# Fitting a nanobody to a bacterial dihydrofolate reductase

A loop histidine, able both to hydrogen-bond and to lie flat against greasy side chains, marked this site on dihydrofolate reductase from Bacillota. Around it lay prolines, leucines and a scattering of charges. All structures and binding effects described here were computed, not measured.

Target sequence: MKNLYMIVAMTEKTRAIGKNNDMLYHLPEDLKYFKQTTQGHTIVIGYNTYMSFPKRPLPNRKNIVLTRKNRVIEGVEILHSIEEVLDYAKVHSEEQIFICGGDTIYEQFMPYVSKLYLTVIEEETPVEAEAFFPEVDTDVWKKTEENPSKEWNGTTPNYTFTVWEKR

Starting nanobody sequence: DVQLVESGGGLVQPGGSLRLSCAASGDISSIIDTGWYRQAPGKQRELVATISRLGIANYADSVKGRFTISRDNAKNTVYLQMNSLRPEDTAVYYCNAVSIDDDDDPEEYWGQGTLVTVSS

Predicted structure:
């Protein structure tokens, strides 16, 4: 899908993304990058990940929550399957649609997305994690952008904003 | 806005312990991460430890096993328990908070700092 993307922050060595339904790191420059990249567009979020946000819905973006259950959330469109999201993307071909997790959502959408926005965090010692991003097959994916963080603060892990596209 | 007030710094002998406190006030519900940074004379500010809103703690390698970060939600206070202190731990320790406002803008807030001196 030309208009379907993923965005995530993950650790380099283990591709770790979360624990206890929370991010492993809260990096201000990465949070700003997430807002700047997704604002004005559409985001698709798994229910548990959506409910972990301290402020909901995320403003200035169309919020789509993916859940199998019949739910109503004010200000949010509910879709119930991958197929419904793919159909949405086909009908709204002018929209840019960002898959925002969690881990099972990333795994399910990997075959269909055309672009990956990966913030890659280099850490000396991997932290414990319970959620992971799927493998990025470099035979399929080519890194097209690579921008190191500019607000690095010493001994914290380095991180780099990367964009990947299908070959 | 968020205000952060540190306390608990002081002079301590090598091998001693101190407990730093960071009391938060203002828009506390917007805070998603709280942490401690330190800056020794002539050095860059470096991360020491963080604790997220949901309790995920991270530590710099230099302090793992010696320092513990914790949070008391009833008091809106984050603590740094510093054990087995060394002269190289001498620094001004700053509390830091990361918040997300209603417009999804990340903000950083800093305390004024508290001095920790480890010397015989």
């Amino acid at each position: 899908m030309k208009n379907l993307y993923m965005i995530v922050a993950m650790t380099e060595k283990t591709r770790a993304i979360g624990k206890n339904n929370d991010m492993l790191y809260h990096l201000p420059e990465d949070l700003k990058y997430f807002k700047q990249t997704t604002q004005g567009h559409t985001i698709v979020i798994g229910y548990n990940t959506y409910m972990s946000f301290p402020k909901r819905p995320l403003p200035n973006r169309k919020n789509i929550v993916l859940t199998r259950k019949n739910r109503v959330i004010e200000g949010v469109e509910i879709l119930h399957s991958i197929e419904e999201v793919l159909d949405y993307a086909k009908v709204h071909s002018e929209e840019q649609i960002f898959i925002c997790g969690g881990d099972t959502i990333y795994e399910q959408f990997m075959p269909y997305v055309s672009k990956l926005y990966l913030t890659v965090i280099e850490e000396e010692t991997p932290v414990e994690a319970e959620a992971f991003f799927p493998e990025v097959d470099t035979d399929v994916w080519k890194k097209t952008e690579e921008n190191p963080s500019k607000e690095w603060n010493g001994t914290t892990p380095n991180y780099t904003f990367t964009v990947w596209e299908k070959r | 806005d968020v205000q952060l007030v540190e306390s608990g710094g002081g002079l301590v002998q090598p091998g001693g312990s101190l407990r730093l406190s960071c009391a938060a006030s203002g828009d506390i519900s917007s805070i998603i991460d709280t942490g401690w940074y330190r800056q020794a004379p002539g050095k860059q500010r470096e991360l020491v430890a963080t604790i997220s809103r949901l309790g995920i703690a991270n530590y710099a390698d230099s302090v793992k096993g010696r320092f513990t970060i914790s949070r008391d939600n009833a008091k809106n206070t984050v603590y740094l328990q510093m054990n087995s202190l060394r002269p190289e731990d001498t620094a001004v320790y700053y509390c830091n908070a990361v918040s997300i406002d209603d417009d999804d803008d990340p903000e950083e807030y800093w305390g004024q700092g508290t001095l920790v001196t480890v010397s015989s």

Numbering runs sequentially along each chain, without an antibody scheme. Each variant was built from, and compared with, the best design so far, called the template.

## 1. I32V/L54G

The binder's Ile32, in CDR1, rested against target His26 and Pro54, while Leu54 in CDR2 lay against target Asp22. With I32V/L54G, the nanobody was predicted to bind more strongly, and this variant became the template.

Val32 kept the same partners, and the backbone of Gly54 hydrogen-bonded to Asp22. Binder Ile56 shifted from target Asn20 to Leu24, Ile100 reached target Pro54, and Arg53 lost its hydrogen bond to the target's Ser52 backbone. Trading a greasy contact with a carboxylate for a polar one plausibly helped, though the substitutions were not tested separately.

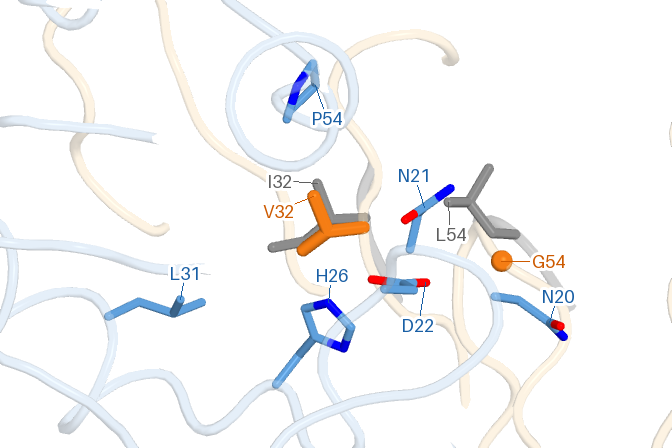
I32V/L54G near target Asp22, His26 and Pro54, with old side chains gray, new ones orange and target residues blue. Only one of the repeated predictions is pictured each time, with dashes for its possible hydrogen bonds; the description keeps to bonds found in a majority of the models.

## 2. R53H/D103T

Binder Arg53 leaned on target Pro54, and the backbone of Asp103, in CDR3, hydrogen-bonded to target Lys35. Against the template, R53H/D103T was predicted to make a far poorer binder.

His53 left the proline and only grazed target Asp22, whereas Thr103 kept the backbone bond. Losing arginine's long reach may have mattered, as may removing a negative charge near a lysine.

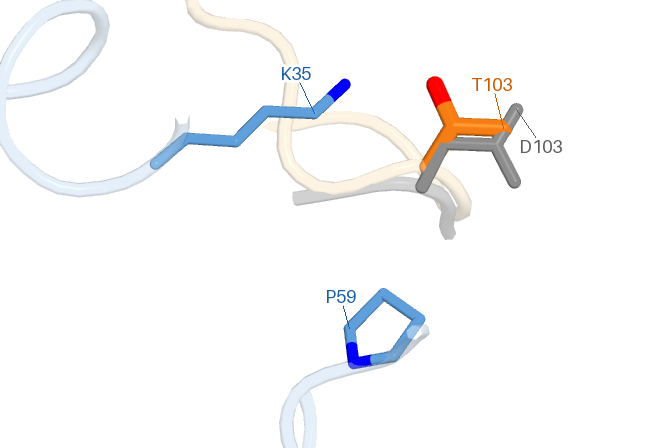
D103T beside target Lys35 and Pro59.

## 3. I56V/D104N

Binder Ile56 touched target Lys19, Asp22 and Leu24. Asp104 lay against target Lys35, Pro59 and Arg61, forming a salt bridge with the arginine. The prediction for I56V/D104N versus the template was stronger binding, so both substitutions were carried forward.

Val56 kept Lys19 and Leu24 but released Asp22, and the binder's Gly54 backbone gained a hydrogen bond to target Asn20. Asn104 retained its neighbors and hydrogen-bonded to Arg61. The smaller valine perhaps let CDR2 settle, and a neutral amide apparently sufficed beside the arginine.

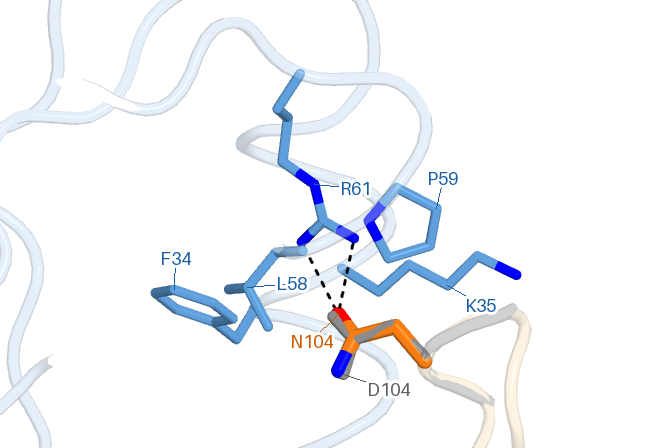
D104N among target Lys35, Pro59 and Arg61.

## 4. S29V/E108W

Binder Ser29 only brushed target Pro54, and Glu108 rested on target Pro28. Given S29V/E108W, the nanobody was expected to bind far less strongly.

Val29 remained peripheral. Trp108 kept Pro28 and reached target Trp152, but binder Asn104 no longer nestled against Arg61. The bulky ring may have displaced CDR3, offsetting the extra aromatic contact.

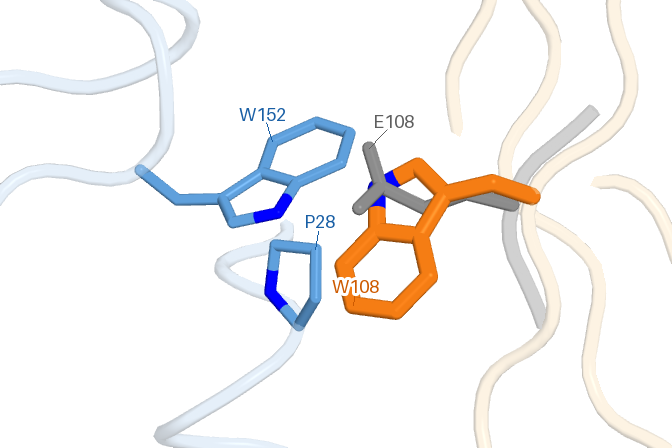
E108W with target Pro28 and Trp152.

## 5. V56Y/D105G

Binder Val56 sat against target Lys19 and Leu24, while Asp105 lay along target Lys35 in a salt bridge. Relative to the template, V56Y/D105G was predicted to leave a much poorer binder.

No reliable binding arrangement emerged, so new contacts could not be read. Tyrosine might have crowded the valine's space, while glycine would have removed the side chain meeting Lys35 and loosened CDR3.

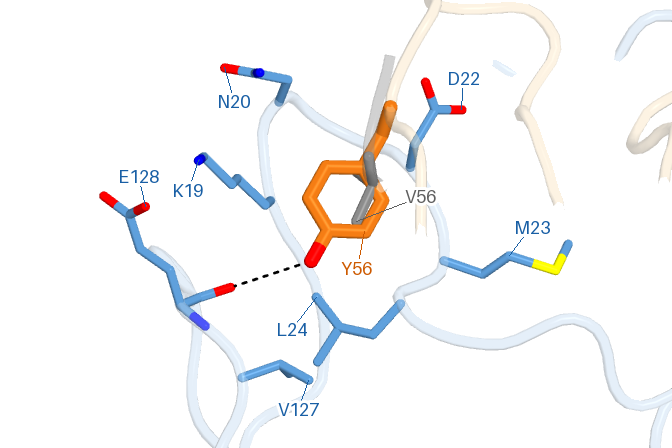
V56Y near target Lys19, Asp22 and Leu24.

## 6. S30D/S52H

The binder's Ser30 was at the fringe of target Lys55, and its Ser52 hydrogen-bonded to target Asp22. For S30D/S52H, computed binding was far weaker than the template's.

The complex was too uncertain to interpret. A small hydroxyl suits a close approach to a carboxylate, and a histidine ring may not have fitted there.

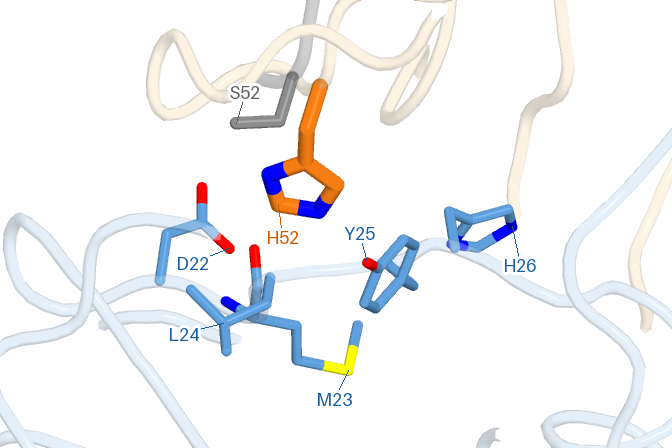
S52H beside the target stretch from Asp22 to His26.

## 7. D27A/D33P

In CDR1, Asp27 formed a salt bridge with target Lys55, and Asp33 touched target His26. With D27A/D33P, the nanobody was predicted to bind much less strongly.

Its placement on the target was unresolved. Alanine could not preserve the charge pair, and proline may have distorted the backbone beside His26. Either could have been responsible.

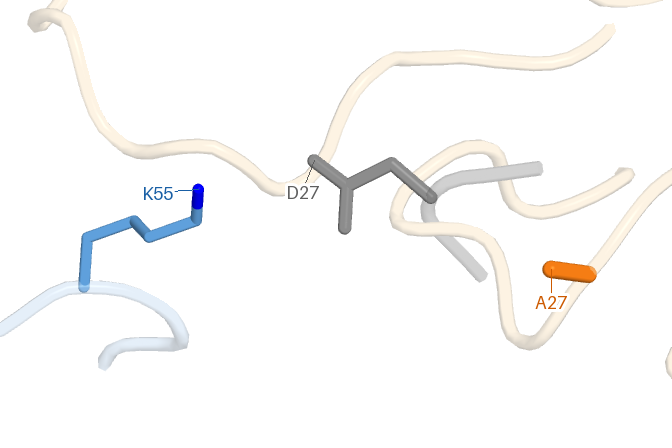
D27A near target Lys55, with the variant overlaid on the template's pose.

## 8. V32I/S52L

Binder Val32 contacted target His26 and Pro54, and binder Ser52 supplied its hydrogen bond to target Asp22. Against the template, V32I/S52L was predicted to give a far poorer binder.

Ile32 touched only Pro54. Leu52 gave up the hydrogen bond and met target Met23, Leu24 and Tyr25, while binder Arg53 made a backbone hydrogen bond to Asp22. In CDR3, Val98 lost target Pro28 and Ile100 lost target Leu31. As with histidine, extra bulk at binder position 52 may have disturbed the seating of the nanobody.

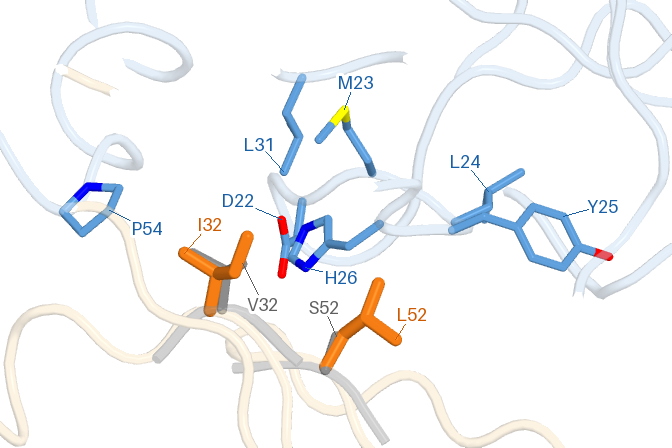
V32I/S52L along target Asp22 to His26 and Pro54.

## 9. S29R/N104F

Binder Ser29 skimmed target Pro54, while Asn104 touched target Lys35 and Pro59 and hydrogen-bonded to Arg61. Predicted binding for S29R/N104F was far weaker than for the template.

Arg29 stayed marginal. Phe104 abandoned Arg61 and lay among target Phe34, Lys35, Leu58 and Pro59. The binder's framework Asp61 gained a hydrogen bond to target Thr125, but its Asp27 lost Lys55, Gly54 lost Asn20 and Ile100 lost target Pro54. Accommodating the ring may have pulled distant contacts apart.

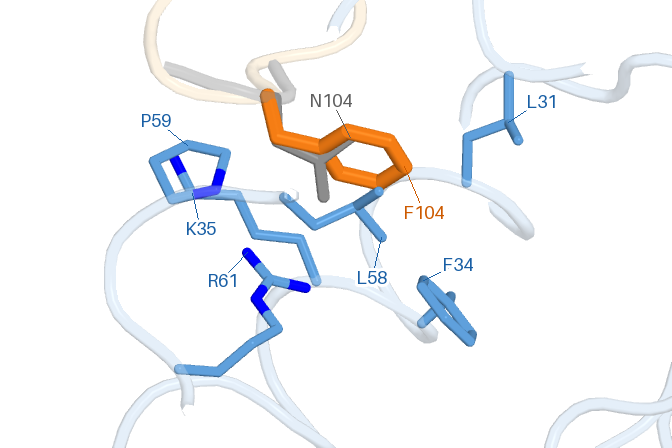
N104F among target Phe34, Lys35, Leu58, Pro59 and Arg61.

## 10. S29L/D101L

Binder Ser29 and Asp101 made only glancing contact with target Pro54 and Lys55, respectively. Carrying S29L/D101L, the nanobody was expected to bind far less strongly.

No trustworthy complex was obtained, and such faint original contacts did not explain the loss. Loop shape or the negative charge near Lys55 might have been involved.

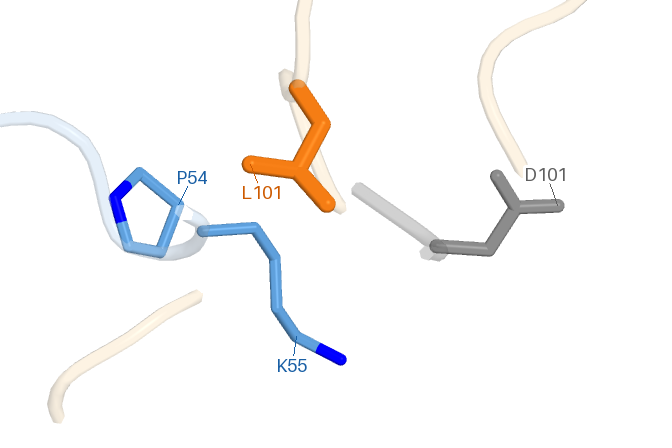
D101L near target Pro54 and Lys55, superimposed on the template's pose.

## 11. V32P/P106F

Binder Val32 lay against target His26 and Pro54, and Pro106 against target Pro28, Leu31 and Lys32. Compared with the template, V32P/P106F was predicted to produce a much poorer binder.

The position of the nanobody remained uncertain. Proline restricts the backbone, so adding one to CDR1 and removing one from CDR3 could have reshaped both loops.

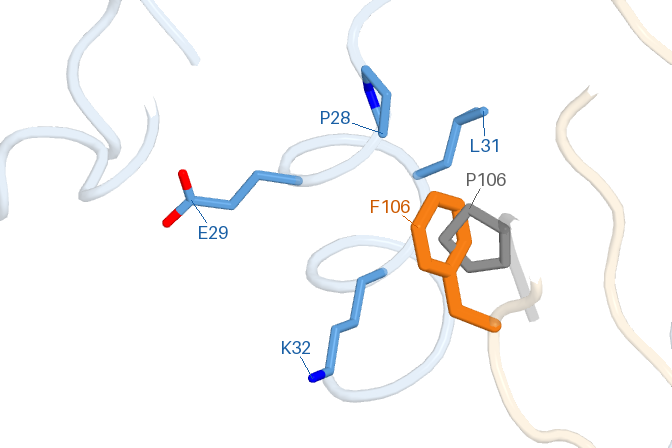
P106F beside target Pro28, Leu31 and Lys32.

## 12. V32K/N58L

Binder Val32 covered target His26 and Pro54. Asn58, in CDR2, hydrogen-bonded to the backbone of target Leu24 and touched Tyr25. The modelled result for V32K/N58L was far weaker binding than the template's.

No dependable arrangement was found. Lysine would have brought charge into a largely nonpolar contact, and leucine could not replace the amide's hydrogen bond, so both were plausible causes.

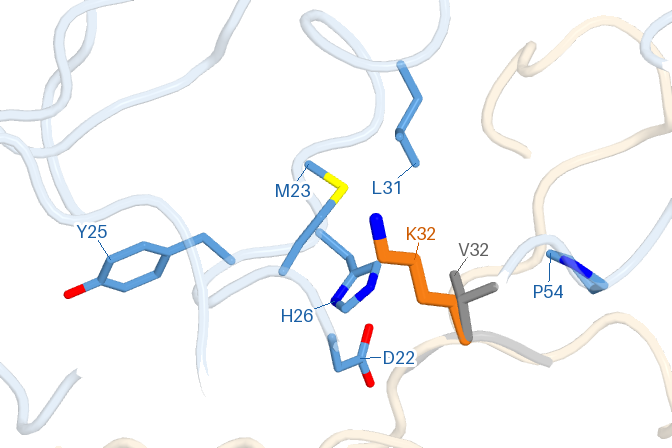
V32K near target His26 and Pro54, laid over the template's pose.

## 13. D33H/D103Y

Binder Asp33 adjoined target His26, and Asp103 bonded through its backbone to target Lys35. With D33H/D103Y, the nanobody was predicted to bind much less strongly.

The model could not place it with confidence. Both substitutions exchanged a small acid for a ring, which may have crowded the interface or reduced attraction to the target's basic residues.

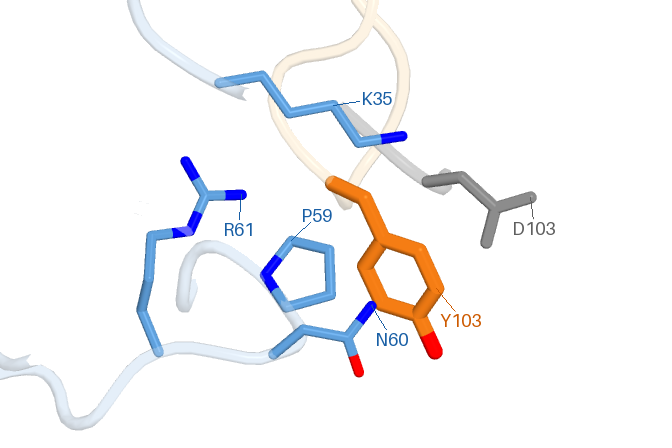
D103Y near target Lys35, Pro59 and Arg61.

## 14. I100R/P106L

Binder Ile100 bridged target Leu31 and Pro54, while Pro106 met target Pro28, Leu31 and Lys32. Against the template, I100R/P106L was predicted to leave a far poorer binder.

The resulting complex was unreliable. Arginine probably suited this greasy patch poorly. Leucine, like phenylalanine earlier, would have kept position 106 hydrophobic while sacrificing proline's compactness and rigidity.

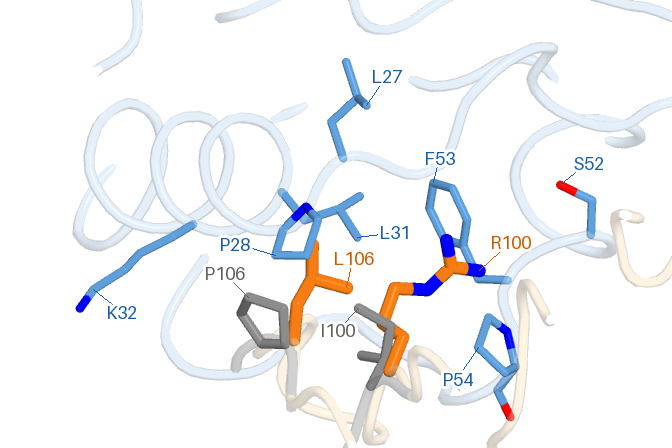
I100R/P106L near target Pro28, Leu31, Lys32 and Pro54, shown on the template's pose.

## 15. V98I/D105N

Binder Val98 touched target Pro28, and Asp105 ran alongside target Lys35 in a salt bridge. V98I/D105N came out stronger than the template in the prediction and replaced it.

Ile98 kept Pro28 and also reached target His26. Asn105 stayed against Lys35, now through a hydrogen bond, while binder Ile100 lost target Leu31. The added methyl group may have filled a gap, and an amide could still engage the lysine, unlike the earlier glycine. Their separate contributions remained unknown.

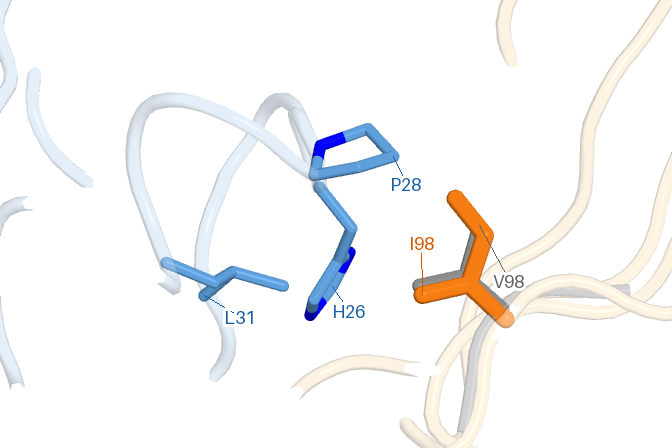
V98I with target His26, Pro28 and Leu31.

## 16. I98L/D102L

Binder Ile98 contacted target His26 and Pro28, and Asp102 formed a salt bridge with target Lys55. After I98L/D102L, the nanobody was expected to bind far less strongly.

Leu98 kept its partners and added target Leu31. Leu102 touched Lys55 without pairing with its charge, and binder Asn104 and Asn105 no longer lay closely against Lys35. The lost salt bridge was a likely cause, although leucine's different branching at 98 could also have shifted CDR3.

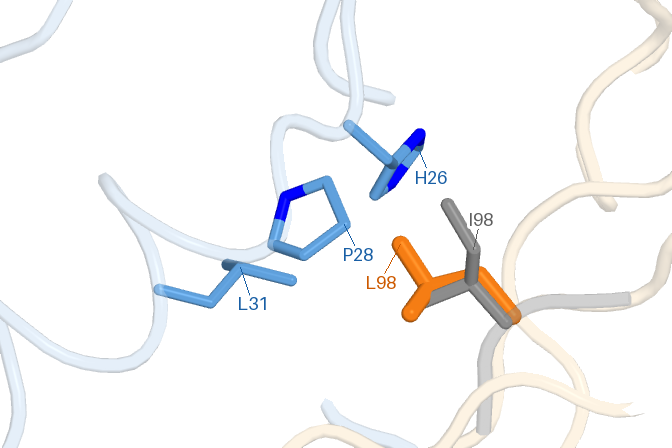
I98L against target His26, Pro28 and Leu31.

## 17. G55S/D102E

Binder Gly55 scarcely met target Asn20, and Asp102 was paired with target Lys55. Against the template, G55S/D102E was predicted to leave binding about unchanged, and the template was retained.

Ser55 remained peripheral. Glu102 kept the salt bridge and also lay along the lysine. Together with the leucine variant, this suggested that charge mattered more than length at 102.

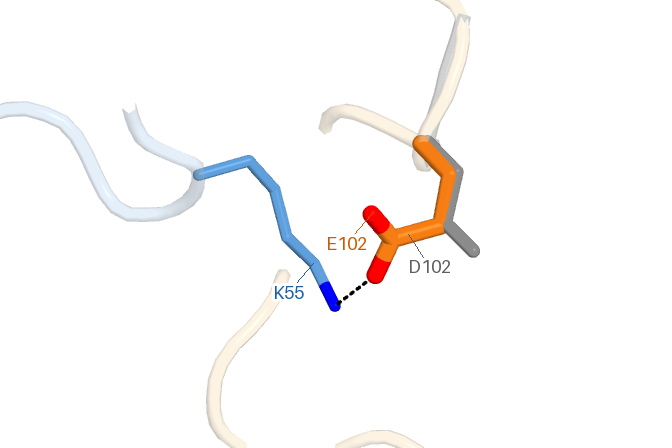
D102E beside target Lys55.

## What the predictions favored

The best design was variant 15, combining I32V/L54G, I56V/D104N and V98I/D105N. It was predicted to bind far better than the starting nanobody, with a confidently modelled interface.

Final nanobody sequence: DVQLVESGGGLVQPGGSLRLSCAASGDISSIVDTGWYRQAPGKQRELVATISRGGVANYADSVKGRFTISRDNAKNTVYLQMNSLRPEDTAVYYCNAISIDDDNNPEEYWGQGTLVTVSS

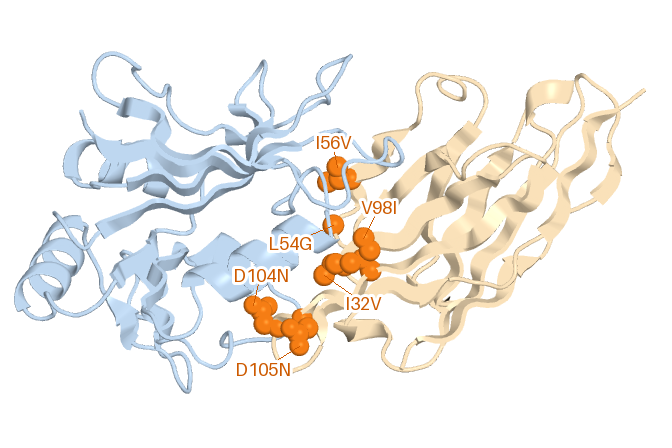
The final complex, with the target pale blue, the binder pale orange and side chains changed from the start as orange spheres.

Over target His26, Pro28, Leu31 and Pro54, the predictions favored compact hydrophobic side chains: the binder's Val32, Ile98, Ile100 and Pro106, flanked by Asp33 and Arg53. Along the target loop from Lys19 to Tyr25, they favored a small, close-fitting CDR2, with Ser52, the Gly54 backbone and Asn58 making hydrogen bonds and Val56 supplying nonpolar contact.

The target's basic residues appeared to differ in their needs. Lys55 was best served by acids, with aspartate at binder position 27 and either aspartate or glutamate at 102. Lys35 and Arg61 accepted neutral asparagines at 104 and 105, alongside the backbone of 103. Two possible repulsions remained, between binder Asp61 and target Glu124, and between binder Glu108 and target Glu151.

Because substitutions always came in pairs, these preferences were inferences. The predictions argued against bulky replacements at binder positions 52, 56, 104, 106 and 108, positive charge at 32 or 100, new prolines in CDR1, and removing the acids facing target Lys55. They favored small adjustments in size and polarity that preserved the nanobody's polar partnerships.